A minibinder against a Headcase middle domain-containing protein

A phenylalanine in a loop just beyond a helix is the landmark of this site on a Headcase middle domain-containing protein from Pirellulaceae. The site also takes in that helix and several strands bearing polar and charged side chains. All structures and outcomes here were computed, with no affinity measurements behind them.

Target sequence: MSESVFKFYPLEPTRGFLPGEADTIISAFSDANDLSIAADSIRVHDHCGVQFIDCGSSLERIACPLCGAAIPMTHWQSAMDADFDTSAGFALASFIQCDCGRQLPLHGLRYDAHCGFSRSWVSVVVHSHFWLGWMLQYPWIGHVEAHV

Starting binder sequence: RLRIEEGYPSNLNVILRKLLKKGNPSLEEIKEAVKKYGTAELKGDTIYVKDLDGQVIILVEEEEQ

A model of the two together, with the target as the first chain:
Amino acid sequence: MSESVFKFYPLEPTRGFLPGEADTIISAFSDANDLSIAADSIRVHDHCGVQFIDCGSSLERIACPLCGAAIPMTHWQSAMDADFDTSAGFALASFIQCDCGRQLPLHGLRYDAHCGFSRSWVSVVVHSHFWLGWMLQYPWIGHVEAHV
Amino acid sequence: RLRIEEGYPSNLNVILRKLLKKGNPSLEEIKEAVKKYGTAELKGDTIYVKDLDGQVIILVEEEEQ
């Protein structure tokens, strides 16, 4: 059984979690999957600035959501480096030029595996398969799976 | 000089990339730079930088060439 970090985050990057929302999301996840999640395996992250919600080593491809063309990882990484400030997080003000002519913001790219941008997320370490249909009740929440 | 031997795209990766571009940071400079996002520890000749969820980036000395 491999371990993964499941990360749940508000899709709007600057929204953050209101009090109790992270607990609600973890409870919905655990209830839907009949899980017993240890409290010390749950971590709530809350920052003043937007952070990249990474999928760990699972990120294999980044593409334009409009034309499907691959974005070179070096071009993407340069934009990430330029957009990030250690104190303020990601401004989400940098754009990547796609060959199709579109200018795409960092949070508007198609990440495979999925990644997100948010000032807040809740993470849990898990090691089995999960049903995510419960998330239909929370359309404002995204999820990311990072393998450890 | 240090380089990232193994890592993942992340906040920590961006911080470390910026730090390494500026020079050859000490362990203490690495710890200070990442302190809001994780920890750094020297084990042997290898530096392990861990995010708050336990995900790891590995830094090693590269040969001078």

That phenylalanine, target F84, initially met V14 and I15 of the binder's first helix. Each mutant was compared with its parent, the best design up to that point.

Mutant 1. Against the target, Q55F made for an essentially unchanged binder in the prediction. In the binder's fourth strand, Q55 had hydrogen-bonded to target K7 and D54, whereas the ring lay against target V5, A146, H147 and V148. Nonpolar contact may have compensated for the lost bonds. The parent was retained.

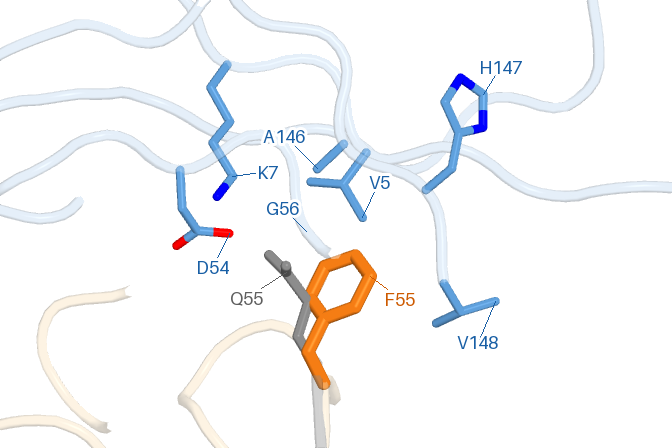
Q55F, with the old side chain in gray, the new in orange, and target residues including V5, K7, D54 and V148 in blue. These views use one predicted model apiece and draw its polar contacts as dashes; the description keeps to bonds found in a majority of the models.

Mutant 2. In the I58E mutant, predicted binding was stronger than in the parent. Neither side chain at this fourth-strand position made steady contact with the target. Elsewhere, binder D53 gained packing against target H45, and binder L52 lost a backbone hydrogen bond to target R43. These shifts did not clearly explain the gain. I58E was carried forward.

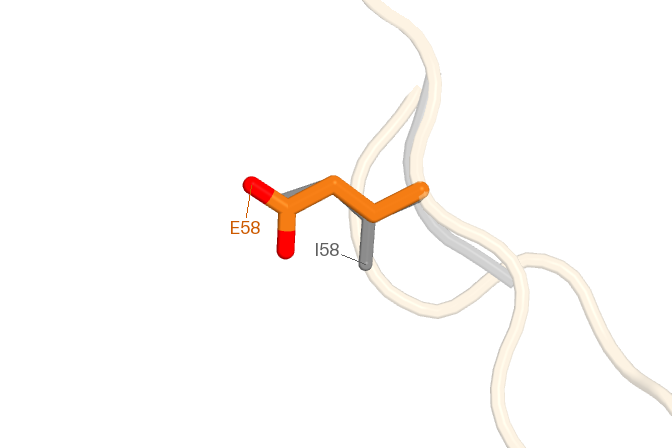
I58E, with no target residue close enough to draw.

Mutant 3. For K36H, modelled binding came out on a par with the parent. Both lysine and histidine in this binder loop only grazed target H47, so there was probably little to gain or lose. The substitution was not kept.

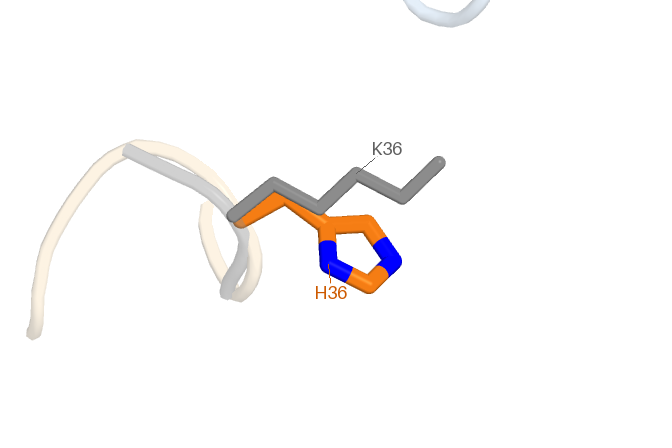
K36H, with no target residue within drawing range.

Mutant 4. Q55Y made for a far worse predicted binder and was dropped. Tyrosine traded the hydrogen bonds to target K7 and D54 for packing against target D54, G56, A146 and V148, while binder Y8 and S10 lost contact with target D54. Since phenylalanine had been tolerated here, the added hydroxyl may have been hard to accommodate.

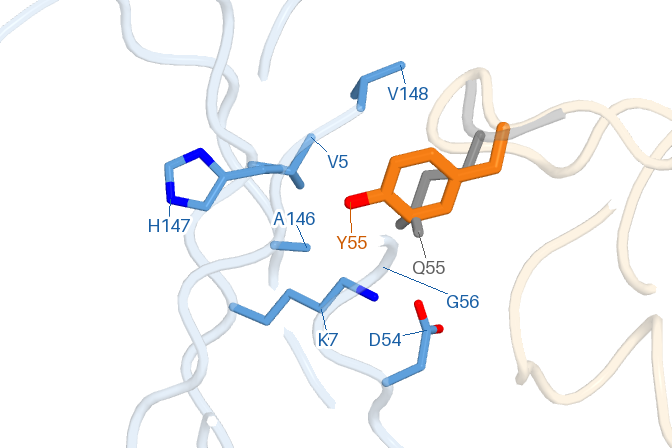
Q55Y beside target K7, D54, G56, A146 and V148.

Mutant 5. With P9F, computed binding was weaker than in the parent. The proline, in the loop before the binder's first helix, had rested on target L59 and W76. Phenylalanine kept target W76 and reached Q77 but lost L59, suggesting that the compact proline ring fitted this hydrophobic patch better. Proline stayed.

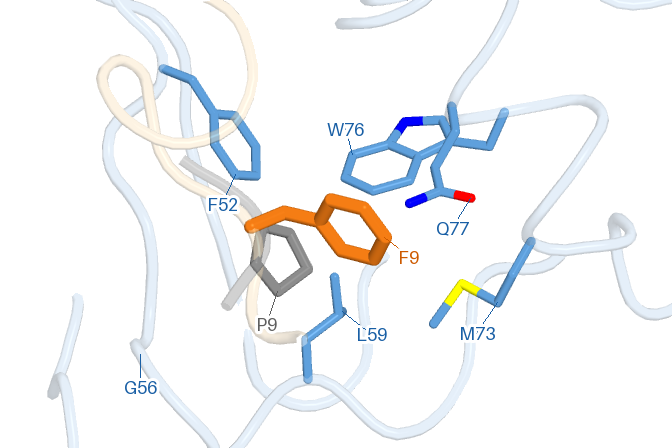
P9F beside target L59, M73, W76 and Q77.

Mutant 6. For N13K+I15L, the predicted result was a large loss of binding. In the first helix, binder N13 gave up a hydrogen bond to target Q77, which lysine hardly reached. Binder I15 had packed against target F84, whereas leucine merely brushed F84 and T86. Binder N11 also lost its hold on target F52. The cost could not be assigned to either substitution, and neither was kept.

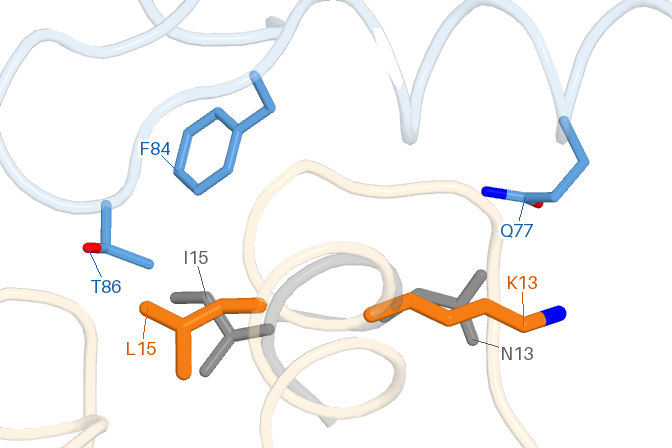
N13K+I15L with target Q77, F84 and T86.

Mutant 7. Against the target, V14I made for a better predicted binder. Valine at this helix position had touched only target F84, while isoleucine reached M80 and F90 as well. One extra carbon probably filled this hydrophobic cluster more completely. V14I joined I58E in the parent.

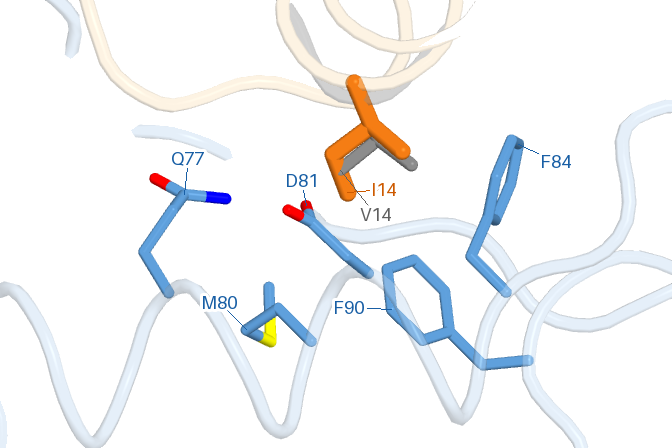
V14I with target M80, F84 and F90.

Mutant 8. In the D53Q mutant, binding was predicted to be about as strong as in the parent. The loop aspartate had hydrogen-bonded to target H45, W121 and S123 and packed against V5 and H45. Glutamine instead bonded to target K7 and D54 and touched V148, so one polar network apparently stood in for another. Aspartate was retained.

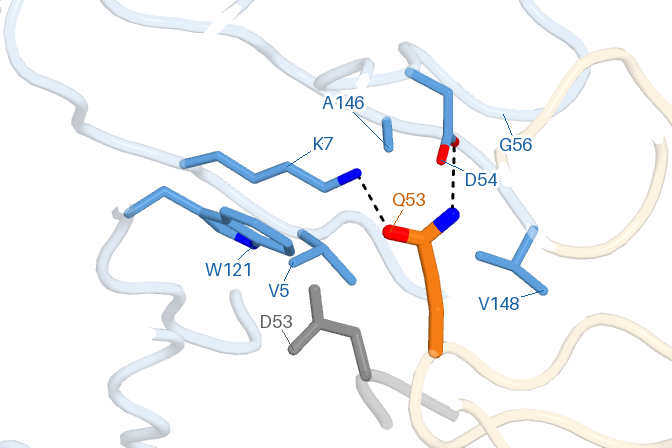
D53Q with target V5, K7, D54, W121 and V148.

Mutant 9. For N13E+L52F, modelled binding showed a gain over the parent. Binder N13 had no steady contact in this parent, and glutamate only skimmed target Q77. In the loop, binder L52 had lain against target R43 and H45, and phenylalanine kept only R43. An aromatic ring can pair favorably with arginine, but neither substitution was tested alone. Both were carried forward.

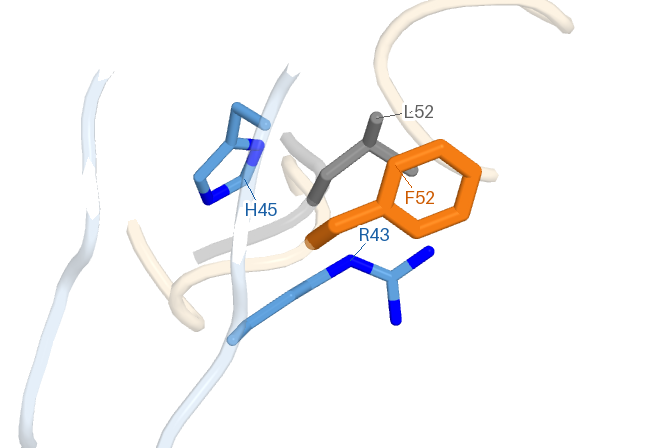
L52F with target R43 and H45.

Mutant 10. I14V+Q55F made for a worse binder in the prediction and was dropped. Binder position 14 lost target M80, D81 and F90, keeping only F84, and binder F55 again exchanged hydrogen bonds for packing. Because Q55F alone had been neutral and V14I favorable, the return to valine was the likelier cause.

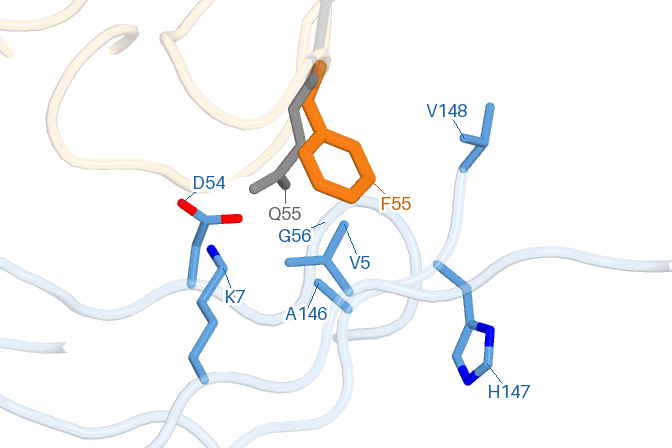
Q55F with target V5, K7, D54, A146, H147 and V148.

Mutant 11. With S10A, predicted binding was far weaker than in the parent. The loop serine had sat against target D54. Alanine packed against target F52 and made a backbone hydrogen bond to D54, while binder Y8 moved from target D54 to S57. The contacts did not account for so large a loss, though the serine hydroxyl may have helped shape the loop. Serine stayed.

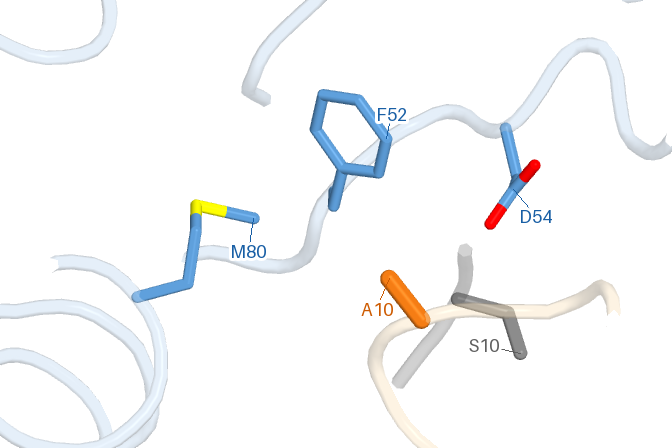
S10A with target F52, D54 and M80.

Mutant 12. For I14M, computed binding was roughly level with the parent. Methionine lost isoleucine's contact with target D81 but still covered M80, F84 and F90. Reaching the whole cluster seemed to matter more than side-chain branching. Isoleucine was retained.

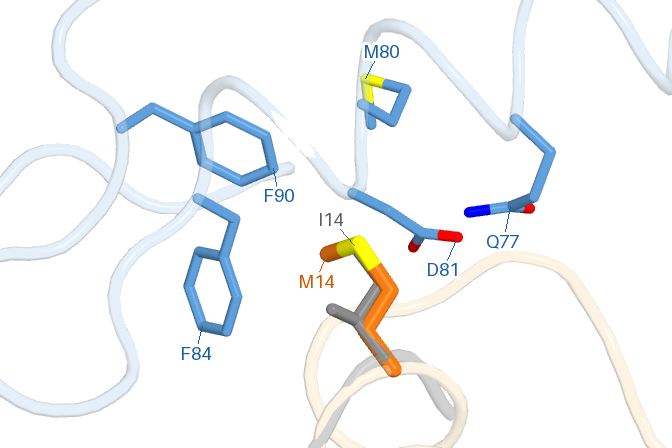
I14M with target M80, D81, F84 and F90.

Mutant 13. Against the target, P9V+F52S made for a far worse predicted binder. Binder V9 kept target W76 but lost L59, as phenylalanine had there. Binder S52 replaced the ring's packing against target R43 with a hydrogen bond to H45. Lost packing in either loop could have been responsible, and the pair was discarded.

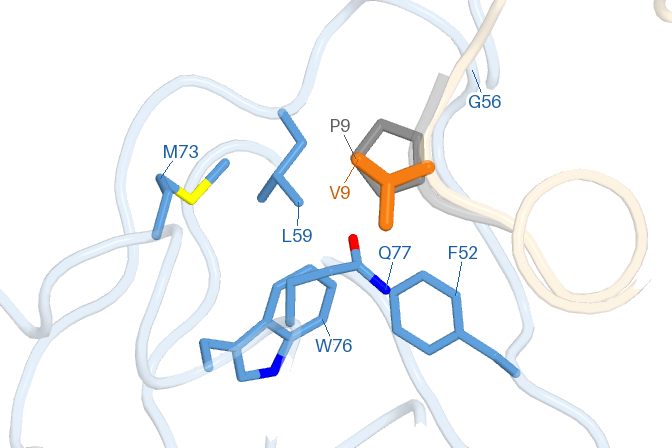
P9V with target L59, M73 and W76.

Mutant 14. In the I15N mutant, modelled binding was far weaker than in the parent. Asparagine still touched target F84, although binder I14 lost target D81 and binder Q55 lost its bond to target K7. A polar amide probably made a poor partner for the ring, and asparagine also tends to destabilize helices. Isoleucine stayed.

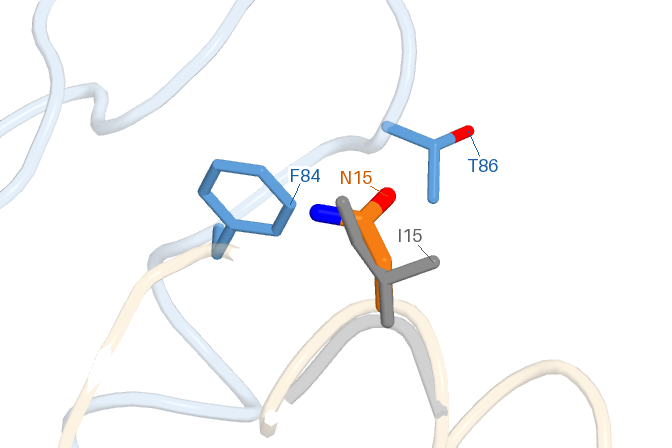
I15N with target F84 and T86.

Mutant 15. For R3E, the predicted result was parity with the parent. Neither residue at this position in the binder's first strand held a steady target contact, which probably explains why reversing the charge mattered little. The substitution was not kept.

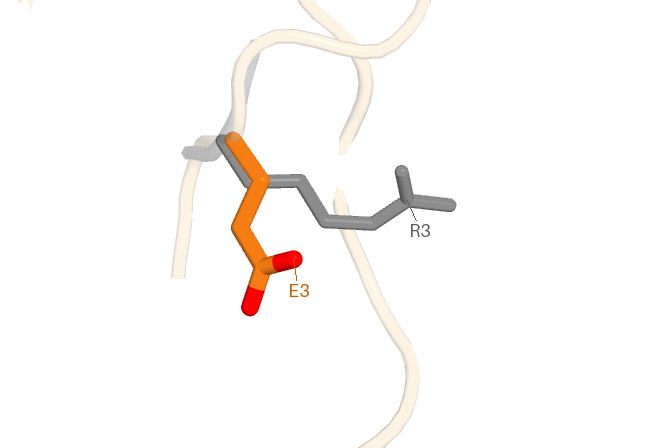
R3E, with no target residue near enough to show.

Mutant 16. I14K+D53S made for a far worse predicted binder and was dropped. The mutant could not be placed reliably on the target, so its contacts were unknown. Lysine would bring a charge to target M80, F84 and F90, and serine might not reproduce the aspartate's bonds to target H45, W121 and S123. Either could have contributed.

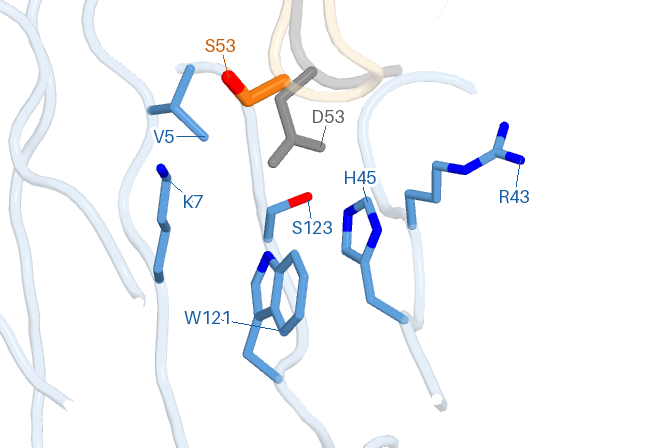
D53S laid onto the parent's pose, with target V5, H45, W121 and S123.

Mutant 17. With R17E+K18L, binding was expected to be far weaker than in the parent, and again no dependable binding arrangement emerged. In the first helix, binder R17 had touched target Q77 and formed a salt bridge with D81, while binder K18 had hydrogen-bonded to the backbone of target D81 and F84. Glutamate would likely repel target D81, and a leucine side chain cannot donate hydrogen bonds. Their effects were not separated, and neither was kept.

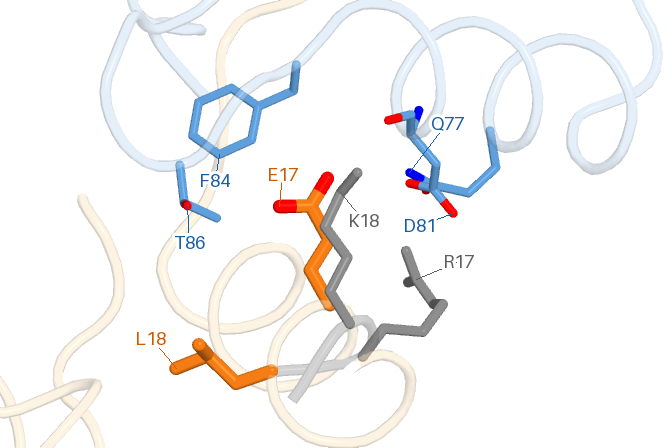
R17E+K18L laid onto the parent's pose, with target Q77, D81, F84 and T86.

Mutant 18. For S10Q, computed binding showed a loss relative to the parent. Where serine had touched only target D54, glutamine packed against target F52, W76 and M80, hydrogen-bonded to Q77, and bonded to D54 through its backbone. However, binder P9 lost target L59 and W76, and binder Y8 shifted as it had with alanine. Both replacements may have disturbed a loop shape that suited serine, which was retained.

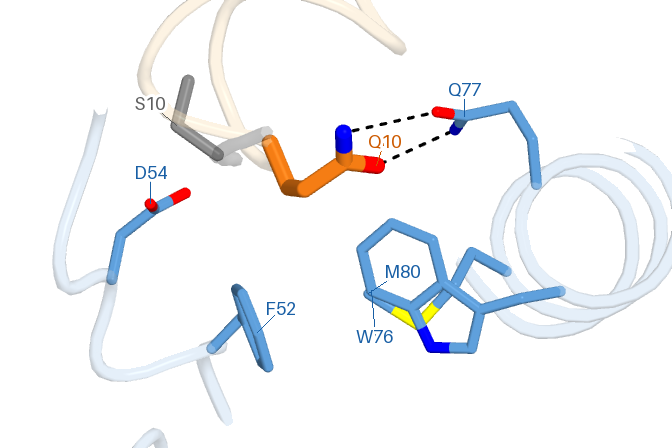
S10Q with target F52, D54, W76, Q77 and M80.

The best design overall was mutant 9, which carried N13E+V14I+L52F+I58E and was predicted to bind far better than the starting design.

Final binder sequence: RLRIEEGYPSNLEIILRKLLKKGNPSLEEIKEAVKKYGTAELKGDTIYVKDFDGQVIELVEEEEQ

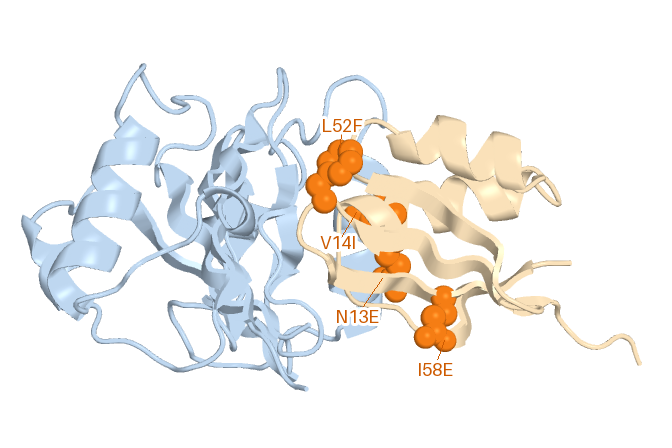
The final complex, with the target in pale blue, the binder in pale orange, and side chains that differ from the start as orange spheres.

The predictions favored a binder helix with isoleucine or methionine at position 14, reaching target M80, F84 and F90, and isoleucine at 15 against target F84. Beside these, the best design kept binder R17 and K18 facing target D81 and the nearby backbone. The preceding loop fared best with proline at 9, against target L59 and W76, and serine at 10, beside target D54, while binder N11 held target Q51 and F52.

On the target's strands, the predictions allowed more latitude. Binder position 53 accepted aspartate or glutamine, and 55 accepted glutamine or phenylalanine. Binder F52, against target R43, was favored in combination with binder E13, and binder E58 helped without steady contact. The predictions argued against asparagine at 15, tyrosine at 55, a return to valine at 14, and the replacements tried at 9 and 10, even those that added contacts. On the less direct evidence of double mutants, they also discouraged lysine at 14 and removing the positive charges at 17 and 18.